# Side-chain substitutions in a minibinder against an AMP-binding enzyme domain

The target is an AMP-binding enzyme C-terminal domain-containing protein, and the sequence shown may be just one domain of it.

Target sequence: MDEDGYVYIMDRKKDMIKSGGVAMWPREIEEVILRHPAVKEAAVIGIPDSEWGEGVHAIIVLKDGEMATEQEIINFCKKHMASYKKPKSIEFLKSLPVSAYGKILKRELRERYWLGRERKV

Starting minibinder, 67 residues: SEEEYDEASDRAYEIFKEIVRKYKAGKISEEEHVELFREIERMERRFREGEVDVEEFEEFLRIVEKR

Predicted complex (target, then binder):
């Protein structure tokens, strides 16, 4: 609840995205995406990218009955962050995998993108 | 305008990509790479917030592109 007073949500170091040789923190990008009226949940991860090393990839759960395209979400991000931080790709899911404590399991989201590769965190 | 913002944003993005290519090729140092990213990001923010107009932002991009 980043708008509920002074609640500061920190990314874990292993969730950092190193893109184009610079560190990016998923929470910063997720907070922008969550401002979009159609978005219910967002998780941002790094996936392999030939130009950037890691590319920003956003996984989005839309609110019930809402519609948004990949390009609409990317265009929204362009208006609210540095251009290099915008997602390179979007994936839409019905729900995000969560732990027993309610924490989004980003390792599960990353797994298929890093098969046969070693992600340096 | 929104169209002008979108086009300038796309141009800045392409410049970031070129900086990454130069860094990976060893043509600029890690320090130069980080500083260029910081400079462009700062100017993008100023443009987004209306502190500079499109002419000023595009002139900045031309200068950076030649460096």
């Amino acid at each position: 609840m980043d708008e509920d007073g002074y609640v500061y949500i920190m990314d874990r170091k292993k969730d950092m995205i190193k893109s184009g040789g610079v560190a990016m923190w998923p929470r910063e990008i997720e907070e922008v995406i969550l401002r979009h009226p159609a978005v219910k949940e967002a998780a941002v991860i790094g996936i392999p990218d030939s130009e950037w090393g890691e590319g920003v990839h956003a996984i989005i759960v839309l609110k019930d009955g809402e519609m948004a395209t990949e390009q609409e979400i990317i265009n929204f991000c362009k208006k609210h962050m540095a251009s290099y931080k915008k997602p390179k790709s979007i994936e839409f899911l019905k729900s995000l995998p969560v732990s027993a404590y309610g924490k989004i399991l980003k390792r599960e989201l990353r797994e298929r993108y890093w098969l046969g590769r070693e992600r340096k965190v | 305008s929104e169209e002008e913002y979108d086009e300038a944003s796309d141009r800045a993005y392409e410049i970031f990509k070129e900086i990454v290519r130069k860094y990976k090729a060893g043509k600029i140092s890690e320090e130069e790479h980080v500083e260029l990213f910081r400079e462009i990001e700062r100017m993008e923010r100023r443009f987004r917030e209306g502190e500079v107009d499109v002419e000023e932002f595009e002139e900045f991009l031309r200068i950076v592109e030649k460096r």

The binder meets the target with two helices. One part of the site runs from target K78 to K88, through helical and loop segments rich in lysine. The rest includes target G20, G21, S50 and E51 in loops, and V22 and W52 in strands. Binder helix 1 stretches across the site from target K79 to E51, while helix 2 runs back from target G20 toward H80.

Nothing here is measured in a lab: both the structures and the effects of substitutions are computer predictions. Each design is built on, and compared with, the best one so far, called the parent sequence.

## Design 1: Y5F

Y5F, in binder helix 1, is expected to help. The tyrosine packs against target K79, whereas the phenylalanine lies against both K78 and K79. A lysine carries its charge at the end of a long hydrocarbon stem, and a plain aromatic ring may suit these two stems better than a ring bearing a hydroxyl. Y5F becomes part of the parent sequence.

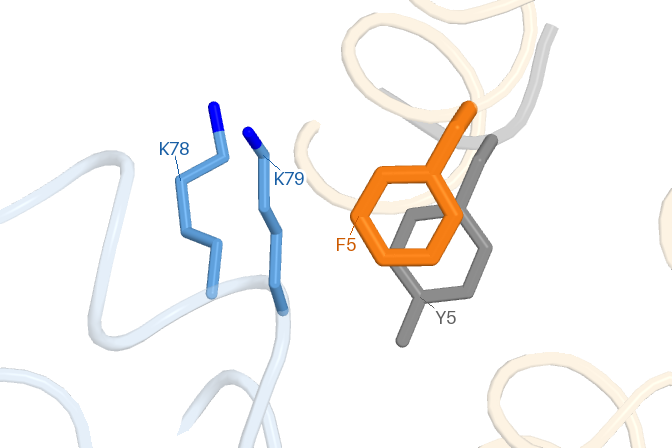
Y5F beside target K78 and K79, with the old side chain in gray, the new one in orange and target residues in blue. These views use one predicted model apiece and draw its polar contacts as dashes; a bond that most other predictions lack is treated as absent in the text.

## Design 2: S9F and H33Y

With S9F in helix 1 and H33Y in helix 2, predicted affinity is much lower. Binder position 9 only grazes target K78 and S83, whether it holds serine or phenylalanine. Y33 keeps the histidine's hydrogen bond to the backbone of target G20 but gives up its packing on G21.

Elsewhere, binder R48 gains hydrogen bonds to the backbone of target K78 and K79. However, binder F5 leaves both lysines, and binder D6 loses its salt bridge to target K78. The added bulk may shift how the binder sits, though neither substitution can be blamed alone. The parent sequence stays as it is.

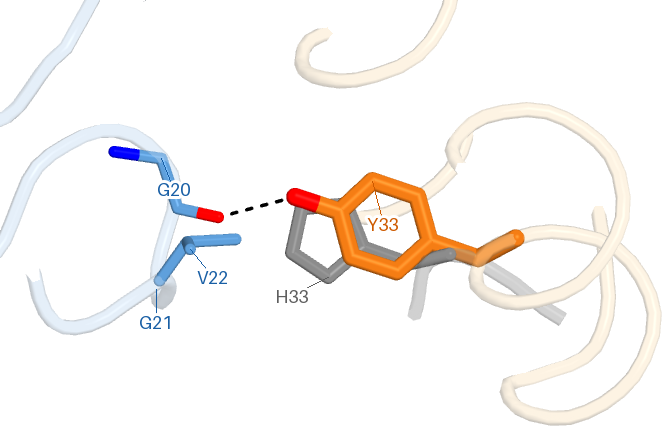
H33Y with target G20, G21 and V22.

## Design 3: E2L

E2L, at the start of helix 1, leaves predicted affinity about the same. The glutamate forms a salt bridge with target K79, while the leucine finds no lasting partner. A charge pair at the end of a helix is often exposed to water, which may be why this one seems dispensable. The parent sequence keeps E2.

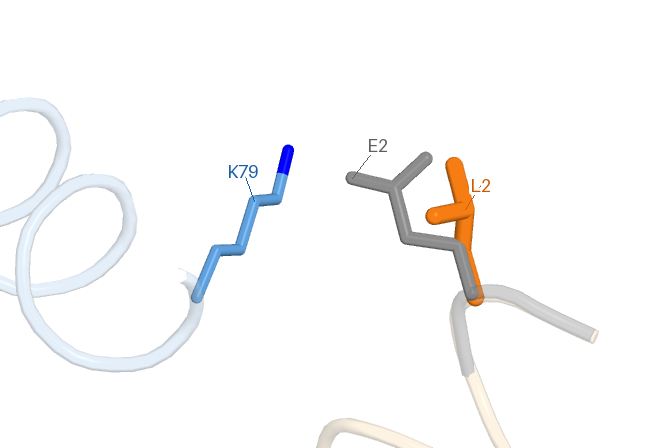
E2L near target K79.

## Design 4: F16L

The design carrying F16L in helix 1 ranks lower. Both side chains pack against target Y84. Binder F37 gains contact with target W52, and a backbone hydrogen bond between binder Y13 and target S83 disappears. These changes offer no clear explanation, but the smaller leucine may fill the space beside the target's tyrosine less well than a flat ring does. F16 stays.

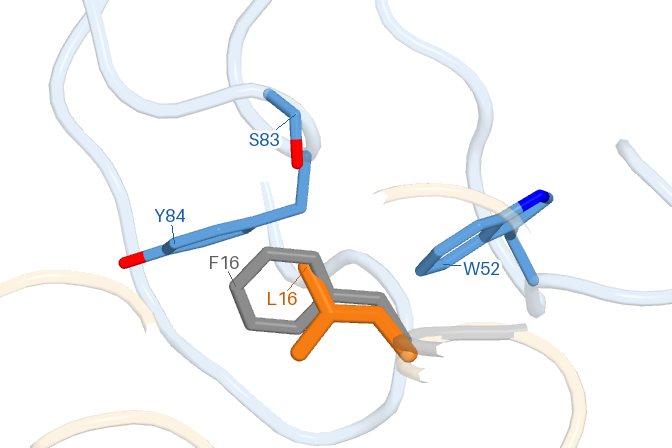
F16L with target W52, S83 and Y84.

## Design 5: H33F

H33F, in helix 2, is computed to be unfavorable. Histidine hydrogen-bonds to the backbone of target G20 and packs on G21. Phenylalanine, which has no polar side-chain atoms, does neither and rests on target V22 instead.

Binder K24 also loses its hydrogen bond to the backbone of target S50, and binder E41 loses both its packing on target A82 and its salt bridge to K85. The exposed backbone of this glycine loop probably prefers a polar neighbor to a large nonpolar ring. The substitution is dropped.

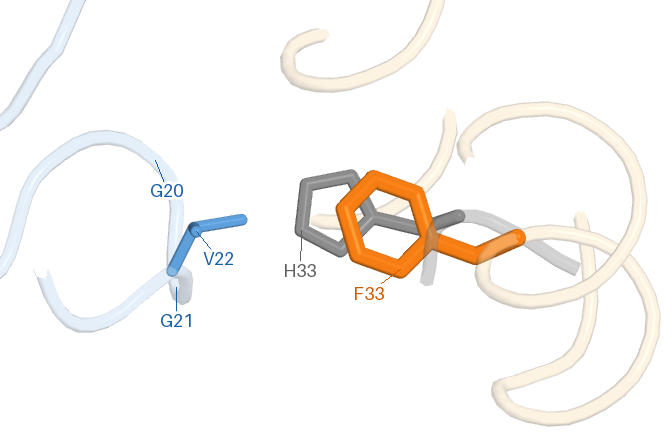
H33F beside target G20, G21 and V22.

## Design 6: E41L

E41L, in helix 2, is expected to hurt badly. The glutamate packs on target A82 and Y84, hydrogen-bonds to Y84 and forms a salt bridge with K85. Leucine retains only the packing on target Y84. Glutamate seems suited to this spot because its stem can pack while its carboxylate serves two polar partners. The parent sequence keeps E41.

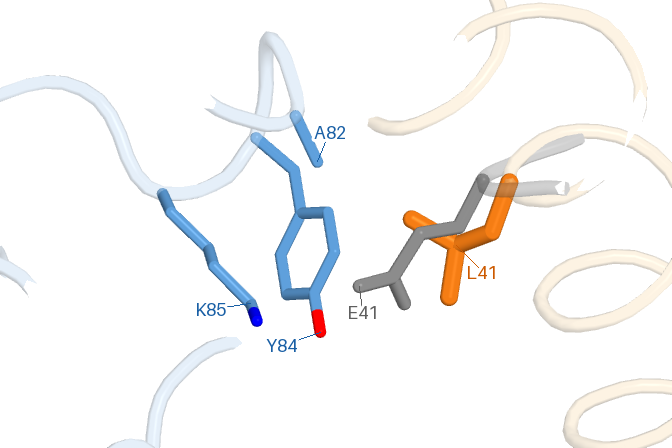
E41L with target A82, Y84 and K85.

## Design 7: H33N

Predicted affinity is higher with H33N in helix 2. Asparagine preserves the hydrogen bond to the backbone of target G20, though it lacks the histidine's packing on G21. New contacts appear around it: binder Y23 packs on target G21, binder E30 forms a salt bridge with target K18, and binder F37 reaches target W52. The backbone hydrogen bond between binder Y13 and target S83 is lost.

A compact polar side chain may satisfy the loop while letting its neighbors settle closer. That reading also fits the poorer designs with larger rings here, phenylalanine alone and tyrosine alongside S9F. H33N joins Y5F in the parent sequence.

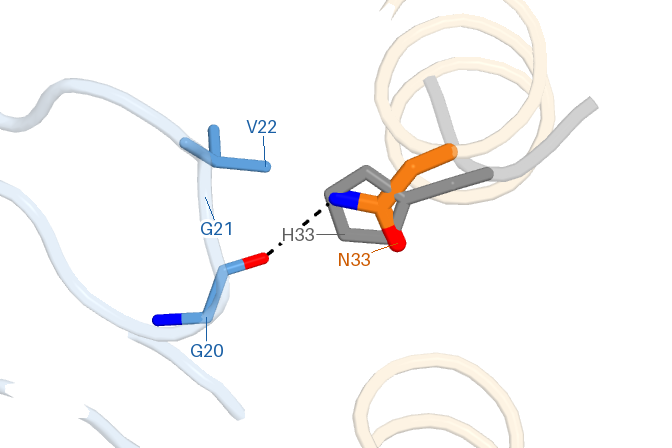
H33N next to target G20, G21 and V22.

## Design 8: A12Y

With A12Y in helix 1, the design ranks far lower. Alanine and tyrosine alike make only marginal contact with target S83, and the backbone hydrogen bond between binder Y13 and target S83 returns. The contacts do not explain the drop. One possibility is that the large ring disturbs the binder's own packing. A12 is retained.

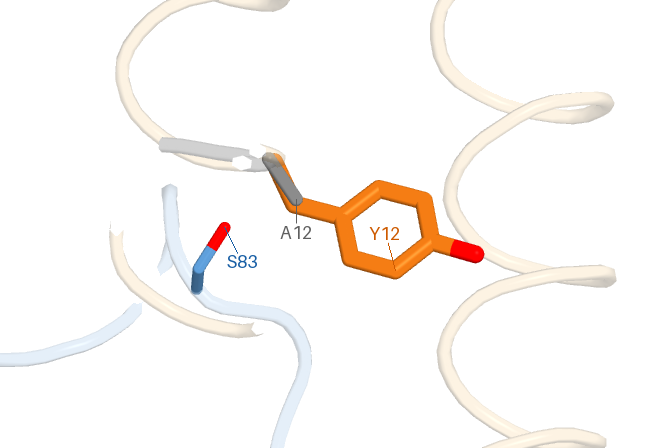
A12Y near target S83.

## Design 9: E44R and R48K

Together, E44R and R48K in helix 2 are computed to be strongly unfavorable. E44 packs on target S83 and hydrogen-bonds to both its side chain and its backbone, whereas R44 bonds only to the backbone of target M81. R48 packs along target K79, H80 and M81 and bonds to the M81 backbone, whereas K48 has just a hydrogen bond to the K79 backbone.

Binder F5 also loses target K78 and K79, and binder K17 loses its salt bridge to target E51. Reversing a negative charge near so many target lysines, and giving up the bonds to S83, could account for the result, but the two substitutions cannot be separated here. Neither is kept.

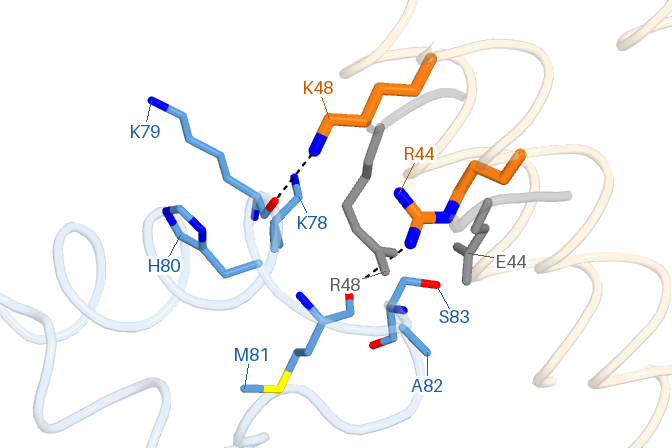
E44R and R48K along target K78, K79, H80, M81, A82 and S83.

## Design 10: Y13H and V34W

Combining Y13H in helix 1 with V34W in helix 2 gives much lower predicted affinity. Y13 packs broadly against target W52, S83, Y84, K86 and K88. The smaller histidine packs only on target W52, although it adds a hydrogen bond to K86. V34 just brushes target G21 and V22, and the tryptophan replacing it makes no stable contact with the target.

Losing the tyrosine's reach is a plausible cause, but the bulky tryptophan may contribute too. The parent sequence is unchanged.

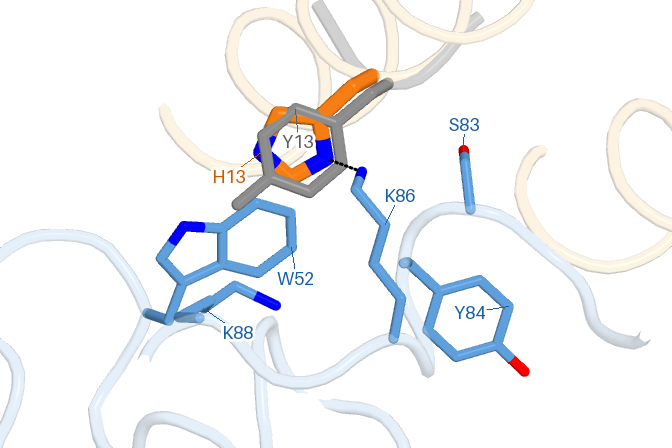
Y13H among target W52, S83, Y84, K86 and K88.

## Design 11: S9T

S9T, in helix 1, is computed to be roughly neutral. Like serine, threonine sits at the margin of target K78 and S83. Its extra methyl group appears to be tolerated without adding a useful contact. S9 remains.

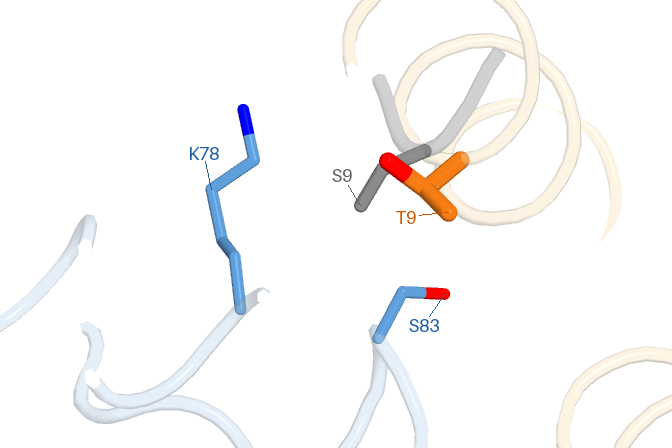
S9T near target K78 and S83.

## Design 12: E41Y

The E41Y design, altered in helix 2, ranks far lower. Tyrosine keeps the glutamate's packing on target A82 and Y84, but not its hydrogen bond to Y84 or its salt bridge to K85. Leucine at this position also loses both polar interactions and also fares much worse, which suggests that packing cannot stand in for the carboxylate. E41 stays.

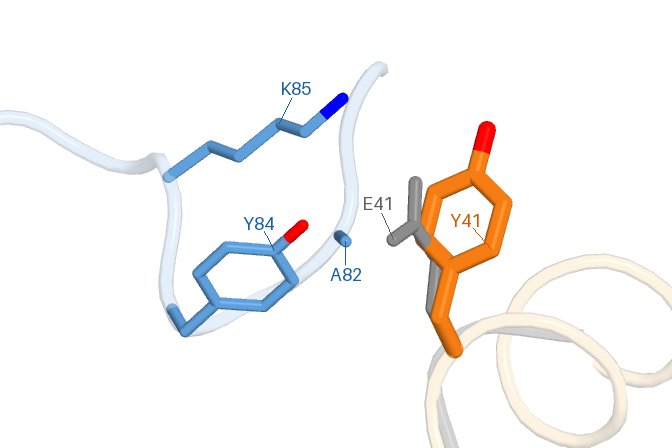
E41Y beside target A82, Y84 and K85.

## Design 13: R45M and R48L

The pair R45M and R48L, in helix 2, is computed to be favorable. R45 has no consistent contact with the target, while M45 packs against target M81. L48 keeps the arginine's packing on target K79, H80 and M81, without its hydrogen bond to the M81 backbone. The backbone hydrogen bond between binder Y13 and target S83 reappears, though its presence has not tracked the outcomes.

Nonpolar side chains may suit the target's methionine and lysine stem, and removing two positive charges may ease repulsion from this lysine-rich segment. The credit belongs to the pair, and both enter the parent sequence.

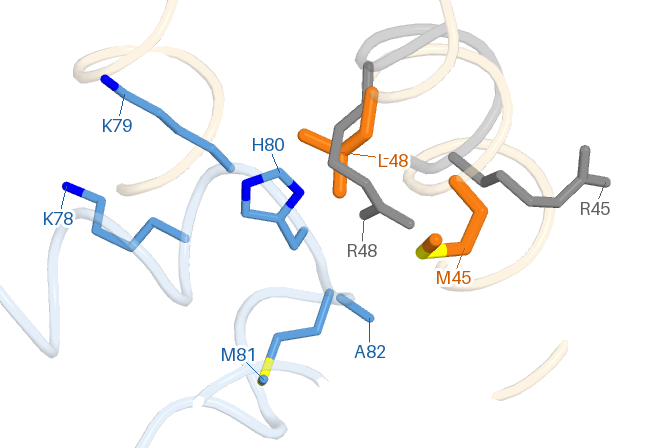
R45M and R48L against target K78, K79, H80, M81 and A82.

## Design 14: E30Q

Predicted affinity hardly moves with E30Q in helix 2. The glutamate's salt bridge to target K18 gives way to a hydrogen bond between glutamine and the backbone of target G21. Either one polar contact offsets the other or neither contributes much. The parent sequence keeps E30.

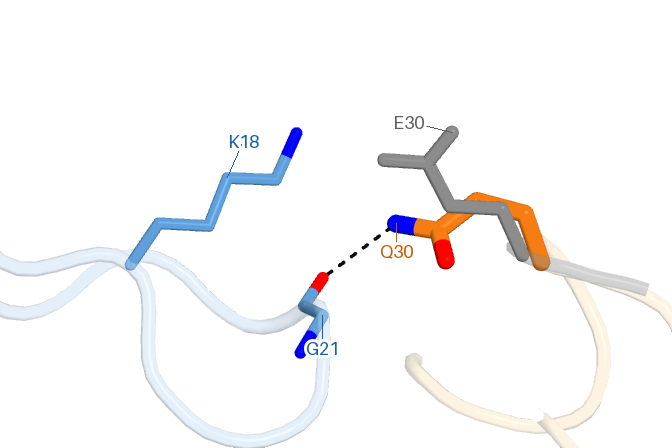
E30Q with target K18 and G21.

## Design 15: Y23R

With Y23R in helix 1, the design ranks about level with the parent sequence. Tyrosine packs on target G20 and G21, which arginine only skims, and binder F16 gains contact with target W52. The ring's cover over the glycine loop may be of little value, or the new contact may compensate. Y23 is retained.

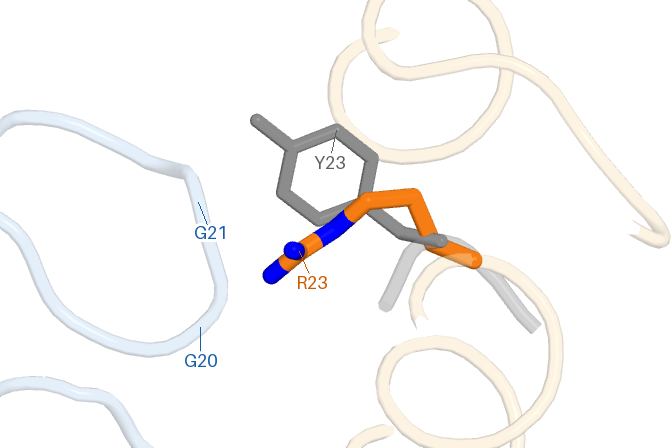
Y23R beside target G20 and G21.

## Design 16: E44M

E44M, in helix 2, is expected to hurt severely. Methionine packs on target A82 and S83 as the glutamate does, but loses the hydrogen bonds to the side chain and backbone of S83. Binder S9 gains a backbone hydrogen bond with target S83. Meanwhile, binder F5 loses target K78, binder Y13 loses target K88, and binder K17 loses its salt bridge to target E51.

The carboxylate's hold on target S83 may help position the whole binder, which would also fit the poor result of the design containing E44R. The substitution is not carried forward.

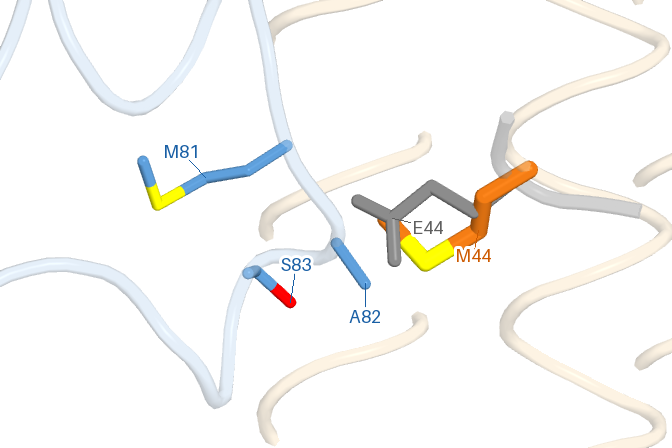
E44M with target M81, A82 and S83.

## The final design

The best design overall is design 13, which carries Y5F, H33N, R45M and R48L. It ranks far higher than the starting binder, and its interface is predicted with confidence.

Final sequence: SEEEFDEASDRAYEIFKEIVRKYKAGKISEEENVELFREIERMEMRFLEGEVDVEEFEEFLRIVEKR

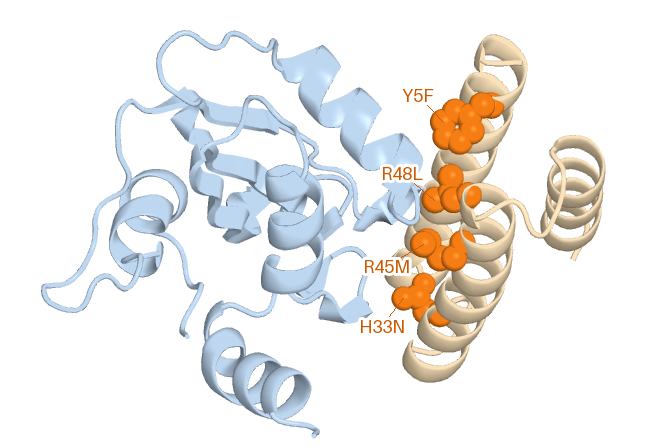
The whole final complex, with the target in pale blue, the binder in pale orange and side chains that differ from the start as orange spheres.

## What this target wants from a binder

The predictions favor an aromatic center with precisely placed polar groups beside it. Binder Y13, F16 and F37 cover the region around target W52 and Y84. Leucine is poorer at binder position 16, and a large ring also seems preferable at 13, although that evidence comes from a double substitution. Binder E41 bonds to target Y84 and K85, and binder E44 to target S83. Every design replacing either glutamate ranks far lower, even though E41 lies near the like charge of target E28 in the final model.

Along target K78 to M81, the predictions favor nonpolar packing from binder F5 and from M45 and L48 as a pair. At the target's glycine loop, they favor a small hydrogen-bonding residue such as binder N33. Binder positions 2, 23 and 30 each tolerate the substitution tried, as does position 9 with threonine. Binder D6 and D10 pair with target K78, and binder K17 and R21 with target E51, but these positions remain untested.

The predictions argue against trading the two key glutamates for packing alone, against a large ring at binder position 33, and against adding bulky aromatics where the binder only grazes the target. That last warning is direct for binder position 12 and tentative for 9 and 34, where the rings arrive with a second substitution.